# Refining a minibinder against a Pseudomonadota thiolase

The target is a thiolase from Pseudomonadota, or possibly one domain of it.

Target sequence: MPYLPDTVPAPHVDDVNGPFWEHCNDRRLAFQQCGDCRTLVHPPLPVCPRCQSLDRQWRQAPDEAIVFSFTWAHTAAHDSVRESLPYNIVLVEFPSLPGVRLISNVLDVAPGELSIGDPLRLAWDANGEAGQMLPRFRKRES

Starting binder: GYSYQVVVFYDPRAENDYKYFVVVVLFDEDTLSLTKFEEMSGVSKKEAKEVAEELKRIFGASDVIVVEN

The predicted pose of the binder on its target:
């Protein structure tokens, strides 16, 4: 039996979200786009939430982003993150690709060094042994 | 491993008292990567905290993280 309620999807890569992560391994941040109504969505869905199309395409995002909203976690949910406290949780948006936002982290900043509207640039982070490329961000000079 | 977290964000573009949104995120504890799972928007701060605690119970989330501003 899974640990999670039946209504909660598994935390693993699956057929629906797999292409997002494969693009990341190619250092491409790409968001799912409906082939019929052009709605952008993230995280990926098997069906377009606007028009119910099954035609799922992928649109590469620009490297430039901004901080839409953010917070800081000050308590460890798990022992593995205790040495990383405090860590930020940032919702980023892309001015030149409106309609999607990505939850990520901004590297090399301390509390007090993030503000809404801060300009960001995509930065690729290899997670060490696994080699999966993860999209992170760094503050950009204005 | 993976866990759920519930995050309350401030919406900088809201023009009324419903300035918060609540996101259930799937958290990869090894990489600190986050994936949005669910979102509820257009609530007051009080409502956001109440919804976040309910979502914590529903998803078995490890934490509720509320914006500090």

All structures and binding outcomes here come from computational prediction, not measurement.

## 1. Binder positions 21, 26, 37 and 69

The first variant has tryptophan in place of Phe21, isoleucine in place of Leu26, tryptophan in place of Phe37 and isoleucine in place of Asn69. On the target, Phe21 contacts Phe68 and Leu91, Leu26 meets Pro11, and Phe37 meets Pro9; Asn69 has no regular partner.

Predicted binding trails that of the starting design by a wide margin, and no reliable complex emerges. The tryptophans may be too bulky, but neither is tested alone.

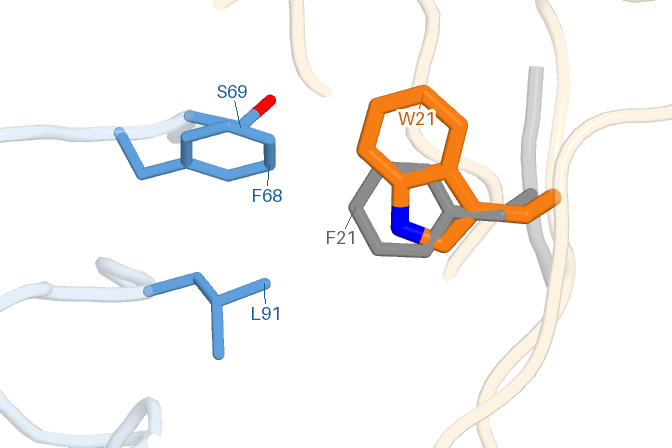
Tryptophan in place of Phe21, overlaid on the earlier pose near target Phe68 and Leu91, with the old side chain gray, the new one orange and target residues blue. These views use one predicted model apiece and draw its polar contacts as dashes; the description keeps to bonds found in a majority of the models.

## 2. Binder positions 9 and 13

Aspartate goes in place of Phe9, and histidine in place of Arg13. Phe9, in the first strand, rests against target Ser69, Phe70 and Leu91. Arg13 lies against target Phe68 and forms a salt bridge with target Glu93.

The predicted outcome is a large loss of affinity, with placement uncertain. Burying a carboxylate among nonpolar residues is probably costly, and histidine is a poor salt-bridge partner.

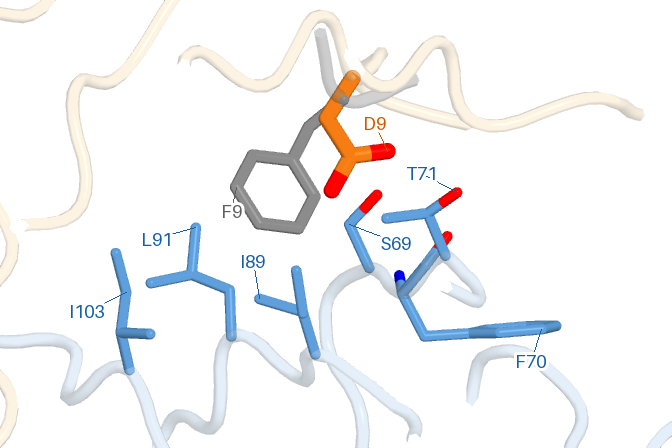
Aspartate in place of Phe9, overlaid on the earlier pose near target Ser69, Phe70 and Leu91.

## 3. Binder positions 13, 34, 36 and 37

This variant has methionine in place of Arg13, tryptophan in place of Leu34, asparagine in place of Lys36 and leucine in place of Phe37. The old residues touch target Phe68 and Glu93, Ile89 and Ile103, Pro43, and Pro9, respectively.

If tested, it should come out far behind the starting design. Without a credible complex, the missing charge and crowding by tryptophan are only possible explanations.

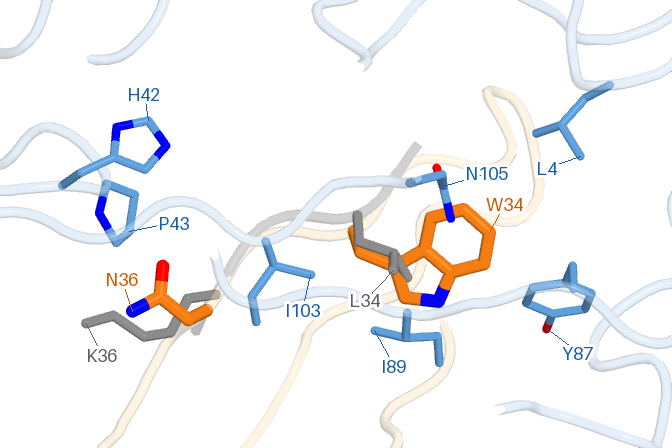
Tryptophan in place of Leu34 and asparagine in place of Lys36, with target Pro43, Ile89 and Ile103.

## 4. Binder positions 27 and 66

Tyrosine goes in place of Phe27, which contacts target Val81, and alanine in place of Val66, which grazes target Thr71.

Together, the swaps are predicted to disfavor binding. Tyr27 keeps its contact and Ala66 gains a backbone hydrogen bond to target Thr71, but binder Thr35 leaves target Pro43. These changes do not clearly explain the decline.

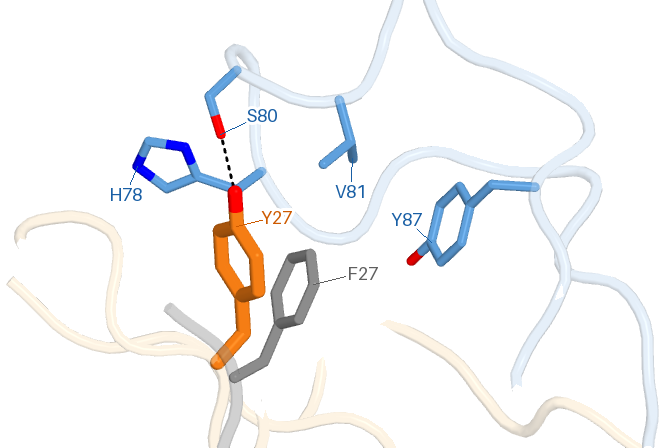
Tyrosine in place of Phe27, with target His78, Val81 and Tyr87.

## 5. Binder positions 10 and 34

Here glutamate stands in place of Tyr10, and lysine in place of Leu34. Tyr10 touches target Ile116 and makes a backbone hydrogen bond to target Ser69; Leu34 meets target Ile89 and Ile103.

Set against the starting design, this is a much weaker predicted binder with no dependable placement. Both swaps bring charge to isoleucines, which probably cannot compensate for the water it sheds.

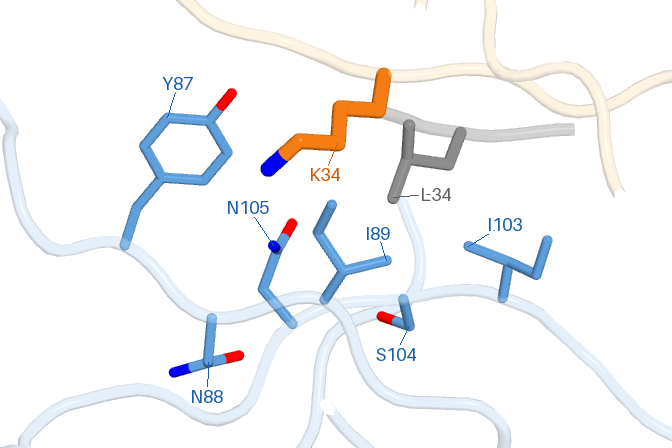
Lysine in place of Leu34, with target Ile89 and Ile103.

## 6. Binder positions 29 and 33

Histidine goes in place of Glu29, and phenylalanine in place of Ser33. Glu29, in a loop, hydrogen-bonds to target His78 and, through backbone, Ser80. Ser33, in the third strand, touches target Leu134.

Checked in silico, the pair looks like an upgrade. His29 keeps the backbone bond and stays against target His78 without hydrogen-bonding to it, while Phe33 spans target Trp21, Leu134 and Pro135. Covering that nonpolar patch plausibly helps, although neither swap is isolated. Both carry forward into the best design so far.

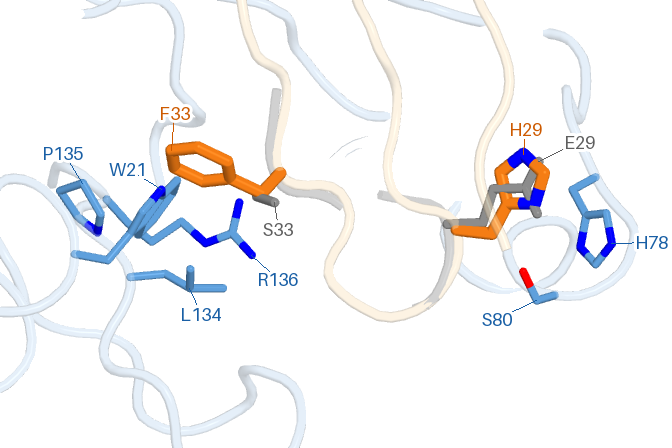
Phenylalanine in place of Ser33 and histidine in place of Glu29, with target Trp21, His78, Leu134 and Pro135.

## 7. Binder positions 7 and 10

This variant has tryptophan in place of Val7, which brushes target Thr71 and Ile89, and asparagine in place of Tyr10, the partner of target Ser69 and Ile116.

Its predicted binding falls far below that of the best design so far, and its position is unresolved. Tryptophan may not fit, and asparagine offers little nonpolar surface.

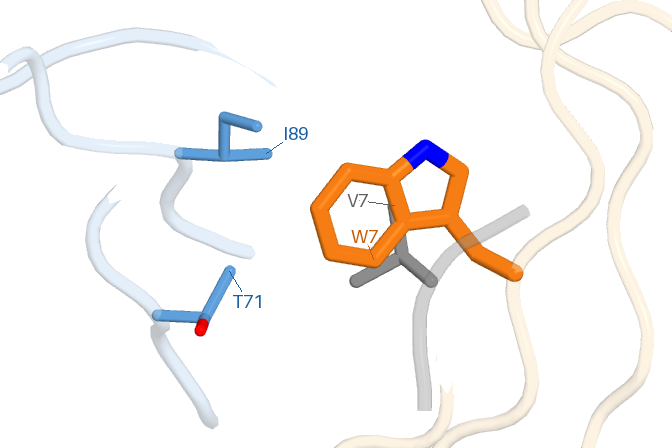
Tryptophan in place of Val7, with target Thr71 and Ile89.

## 8. Binder positions 21, 34, 58 and 67

The swaps are valine in place of Phe21, glutamate in place of Leu34, methionine in place of Ile58 and leucine in place of Val67. The old residues meet target Phe68 and Leu91, Ile89 and Ile103, Pro5, and (lightly) Phe70 and Thr71, respectively.

The prediction is a steep loss of affinity, without a trustworthy complex. Losing an aromatic ring and setting a charge beside isoleucines could both contribute.

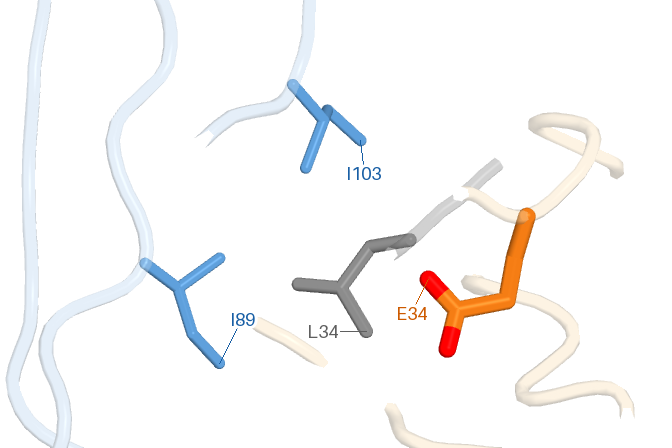
Glutamate in place of Leu34, with target Ile89 and Ile103.

## 9. Binder positions 7, 13, 32 and 34

Glutamate goes in place of Val7, phenylalanine in place of Arg13, tyrosine in place of Leu32 and valine in place of Leu34. Val7 and Leu34 border target Ile89, Arg13 pairs with target Glu93, and Leu32 touches target Val81.

This variant is expected to finish well behind the best design so far. It docks unconvincingly, perhaps because it removes the salt bridge and brings charge near a nonpolar surface.

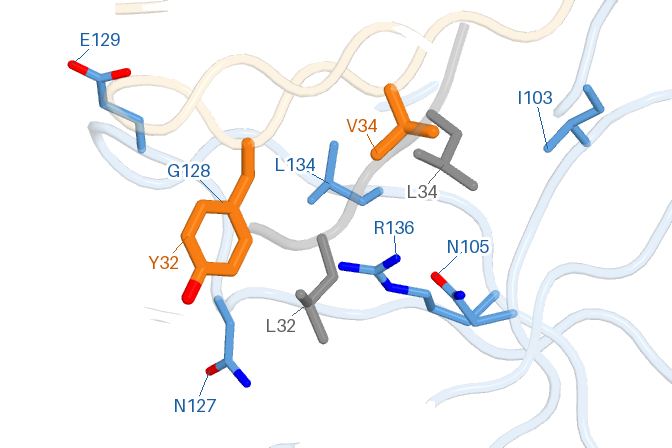
Tyrosine in place of Leu32 and valine in place of Leu34, overlaid on the earlier pose near target Ile103, Asn105 and Leu134.

## 10. Binder positions 4 and 37

Leucine goes in place of Tyr4, and valine in place of Phe37. Tyr4 contacts target Val8 and hydrogen-bonds to the backbone of target Pro9, which Phe37 also touches.

These swaps favor binding in the prediction, though neither new residue holds a lasting contact. Binder Val7 gains target Ile89, binder His29 trades target Ser80 for Val81, and binder Leu32 moves from target Val81 to Ser84. Smaller side chains may let the binder settle better. The best design so far now includes both.

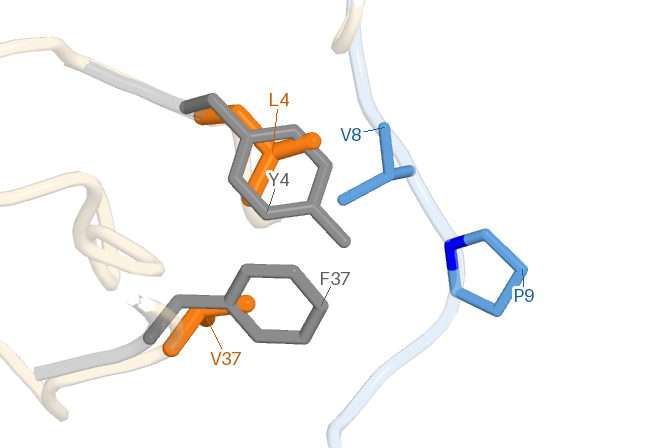
Leucine in place of Tyr4 and valine in place of Phe37, with target Val8 and Pro9.

## 11. Binder positions 11, 21, 26 and 32

This variant has glutamate in place of Asp11, tyrosine in place of Phe21, methionine in place of Leu26 and isoleucine in place of Leu32. Asp11 grazes target Phe68, and Leu26 target Pro11. Phe21 contacts target Phe68 and Leu91, while Leu32 engages target Ser84, Tyr87 and Asn105.

It is computed to be a far weaker binder than the best design so far. The binder sits differently, and among the new residues only Met26 reaches the target, skimming Ala77. Even conservative swaps can apparently upset the fit.

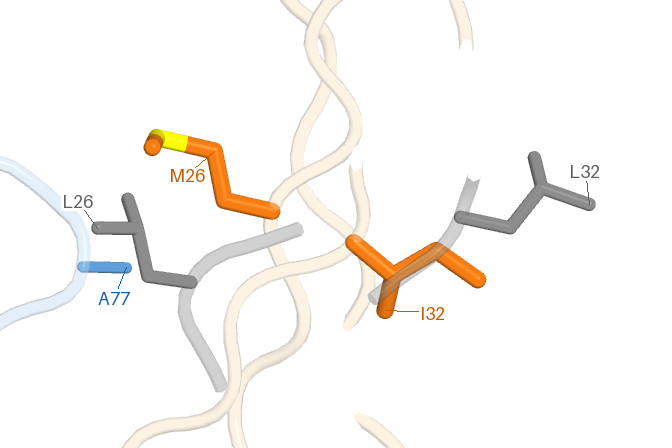
Isoleucine in place of Leu32 and methionine in place of Leu26, with target Ala77 and the old binder overlaid on the new pose.

## 12. Binder positions 2, 3, 9 and 11

The swaps are phenylalanine in place of Tyr2, threonine in place of Ser3, and asparagine in place of both Phe9 and Asp11. Tyr2 meets target Ala10, Pro11 and Glu129, and Phe9 target Ser69, Phe70, Ile89 and Leu91. Ser3 and Asp11 brush target Ala77 and Phe68, respectively.

Computationally, this looks like a major downgrade, with no settled binding mode. The polar residue at position 9 is a likely contributor.

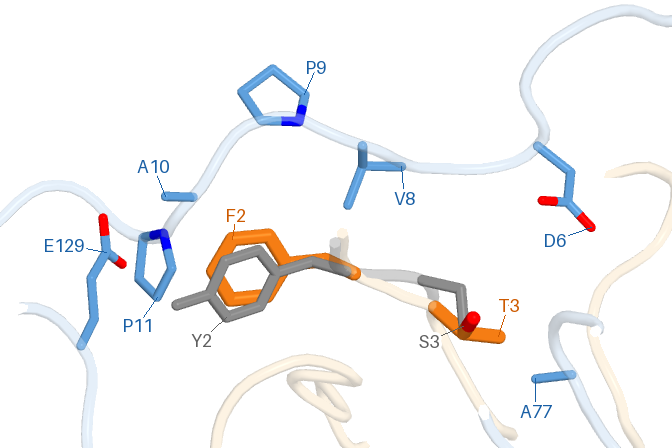
Phenylalanine in place of Tyr2 and threonine in place of Ser3, overlaid on the earlier pose near target Pro11, Ala77 and Glu129.

## 13. Binder positions 1, 5, 9 and 66

Glutamine goes in place of Gly1, asparagine in place of Gln5, threonine in place of Phe9 and isoleucine in place of Val66. Gly1 has no steady partner, Gln5 hydrogen-bonds to target Tyr87, Phe9 occupies the patch around target Leu91, and Val66 grazes target Thr71.

Modelled binding lags far behind that of the best design so far. The binder shifts: Asn5 hardly reaches target Tyr87, binder Tyr10 loses both partners, and binder Val7 leaves target Ile89. Thr9 hydrogen-bonds to target Ser69 and Ile66 makes a backbone bond to target Thr71, but these apparently cannot replace the lost packing.

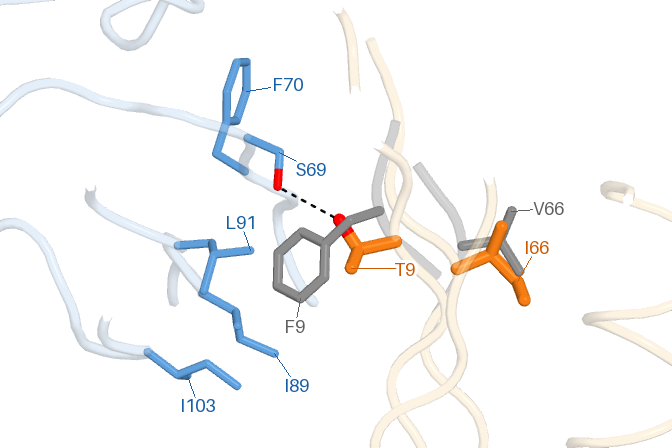
Threonine in place of Phe9 and isoleucine in place of Val66, with target Ser69, Phe70 and Leu91.

## 14. Binder positions 13 and 29

Tyrosine goes in place of Arg13, which touches target Phe68 and pairs with target Glu93 despite lying near the like charge of target Arg101. Lysine goes in place of His29, which contacts target His78 and Val81.

A large drop in affinity is predicted. Tyr13 keeps only target Phe68, Lys29 keeps only target His78, and other contacts rearrange. The salt bridge may be worth more than relief from repulsion, though the lysine could share the blame.

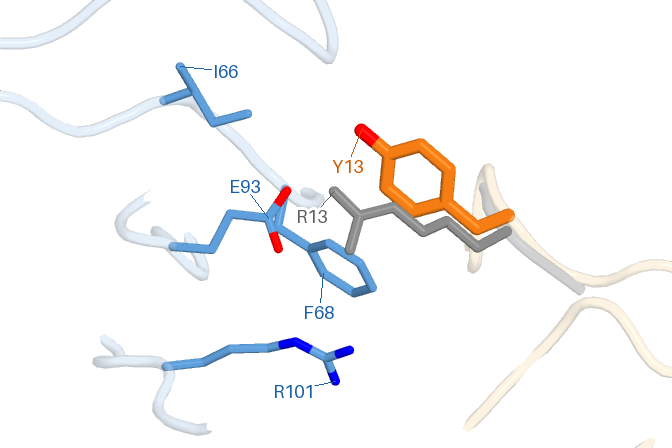
Tyrosine in place of Arg13, with target Phe68, Glu93 and Arg101.

## 15. Binder positions 1, 9, 12 and 62

This variant has arginine in place of Gly1, lysine in place of Phe9, glutamine in place of Pro12 and tyrosine in place of Ser62. Gly1 lies free, Phe9 covers the patch around target Leu91, Pro12 contacts target Phe68 and Ile116, and Ser62 brushes target Ala77.

If tested, it should fall far short of the best design so far. No convincing complex forms, plausibly because two nonpolar contact residues become charged or polar.

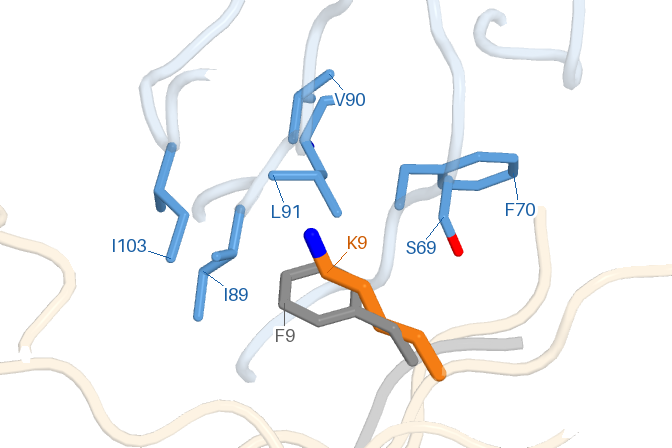
Lysine in place of Phe9, overlaid on the earlier pose near target Phe70, Ile89 and Leu91.

## 16. Binder positions 7, 9, 34 and 36

Glycine goes in place of Val7, asparagine in place of Phe9, proline in place of Leu34 and leucine in place of Lys36. The first three old residues all contact target Ile89, and Lys36 contacts target Pro43.

The combination is predicted to strongly disfavor binding, leaving placement undetermined. Besides removing nonpolar surface, glycine and proline may destabilize their strands.

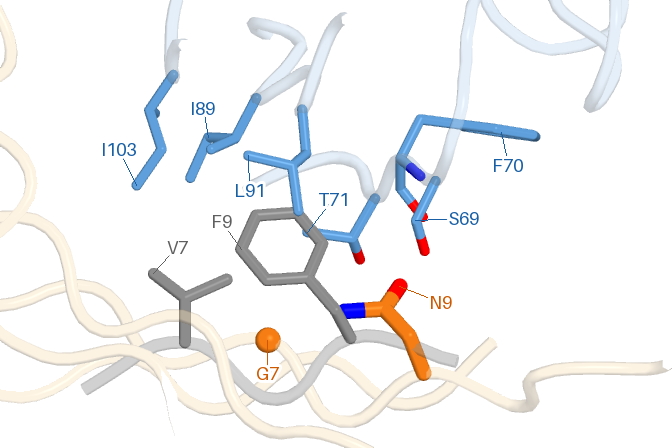
Asparagine in place of Phe9 and glycine in place of Val7, overlaid on the earlier pose near target Thr71, Ile89 and Leu91.

## 17. Binder positions 29, 34, 49 and 66

The swaps are proline in place of His29, alanine in place of Leu34, tyrosine in place of Lys49 and proline in place of Val66. His29 touches target His78 and Val81, Leu34 meets target Ile89 and Ile103, and Val66 grazes target Thr71. Lys49, in the helix, has no regular partner.

Set against the best design so far, this is a stronger predicted binder. Pro29 retains target His78, Ala34 just reaches target Ile103, and Tyr49 stays free. Pro66 and binder Glu68 gain backbone hydrogen bonds to target Thr71. The prolines may stiffen their loops, but no swap can be credited alone. Leucine at position 34 appears dispensable here, and all four swaps carry forward.

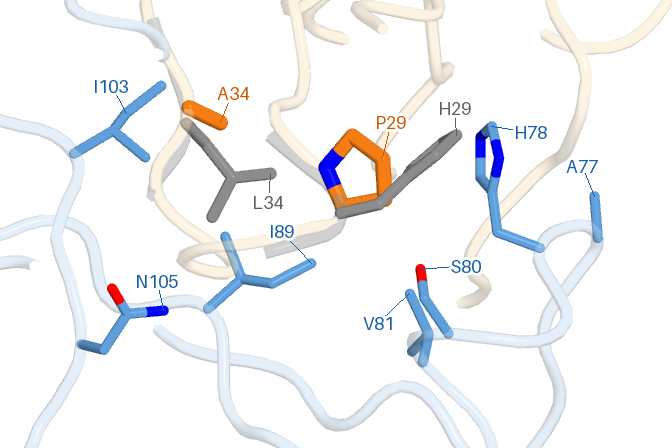
Proline in place of His29 and alanine in place of Leu34, with target His78, Ile89 and Ile103.

## 18. Binder positions 7, 11, 21 and 36

Leucine goes in place of Val7, Asp11 and Phe21, and tryptophan in place of Lys36. The old residues touch target Ile89, Phe68 (lightly), Phe68 and Leu91, and Pro43, respectively.

In silico, this looks like a downgrade. Leu7 keeps its partner, Leu11 settles against target Phe68, and Trp36 spreads over target Pro43, Leu91 and Ile103. Leu21, however, only skims target Leu91, so the lost ring may outweigh those gains.

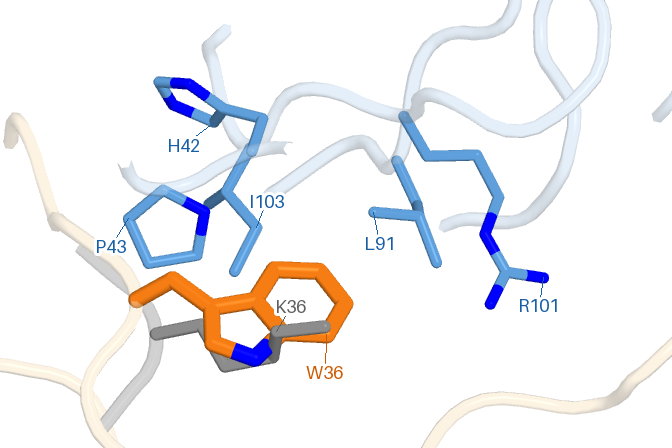
Tryptophan in place of Lys36, with target Pro43, Leu91 and Ile103.

## 19. Binder positions 21, 26, 28 and 34

This variant has tyrosine in place of Phe21, isoleucine in place of Leu26, phenylalanine in place of Asp28 and glutamine in place of Ala34. Phe21 contacts target Phe68 and Leu91, Leu26 meets target Pro11, Asp28 lacks a steady partner, and Ala34 grazes target Ile103.

Predicted binding trails that of the best design so far. Ile26, Phe28 and Gln34 reach target Val8, Pro11 and Ile89, respectively. Tyr21 exchanges its nonpolar contacts for a hydrogen bond to target Arg101, possibly a poor trade.

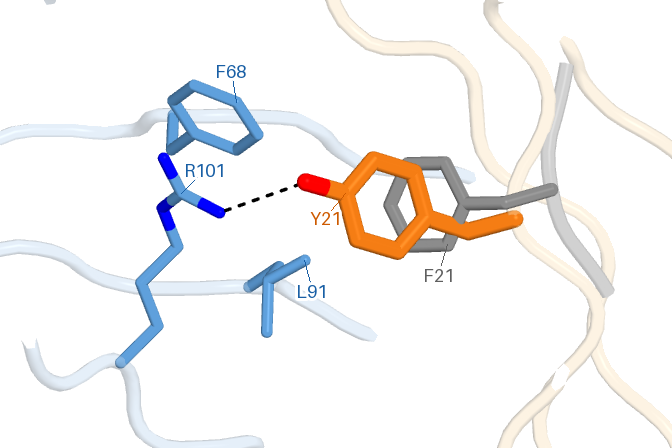
Tyrosine in place of Phe21, with target Phe68, Leu91 and Arg101.

## The best design and what the target wants

Variant 17 is the best overall, with a confidently modelled interface and far better predicted binding than the start. It carries the new residues Leu4, Pro29, Phe33, Ala34, Val37, Tyr49 and Pro66.

Final binder: GYSLQVVVFYDPRAENDYKYFVVVVLFDPDTLFATKVEEMSGVSKKEAYEVAEELKRIFGASDVIPVEN

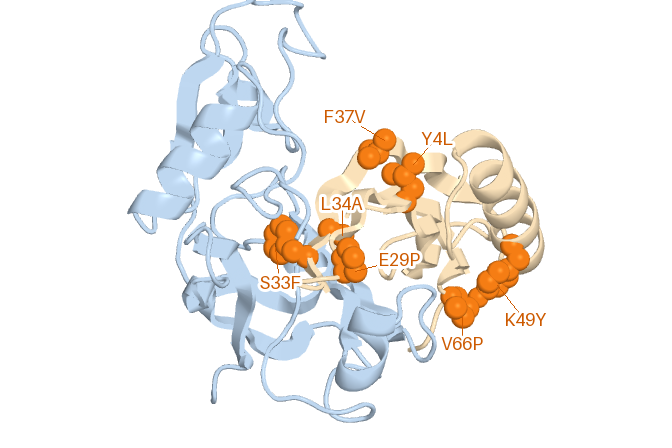
The whole final complex, with the target pale blue, the binder pale orange and side chains that differ from the start as orange spheres.

The predictions favor nonpolar cover for the target's strands: binder Phe9 against target Phe70, Ile89 and Leu91, binder Phe21 against target Phe68 and Leu91, and binder Tyr10 and Pro12 against target Ile116. They also favor binder Arg13 paired with target Glu93. Every variant altering these residues fares worse, although always alongside other swaps.

Elsewhere, the favored design sets Leu32 against target Val81, Ser84 and Tyr87, and Phe33 against target Trp21, Leu134 and Pro135. It accepts smaller nonpolar residues at binder positions 4, 34 and 37, and loop prolines at 29 and 66. The predictions argue against polar or charged residues at binder positions 9 and 10, charge or extra bulk at 7 and 34, and trading nonpolar packing for a lone hydrogen bond.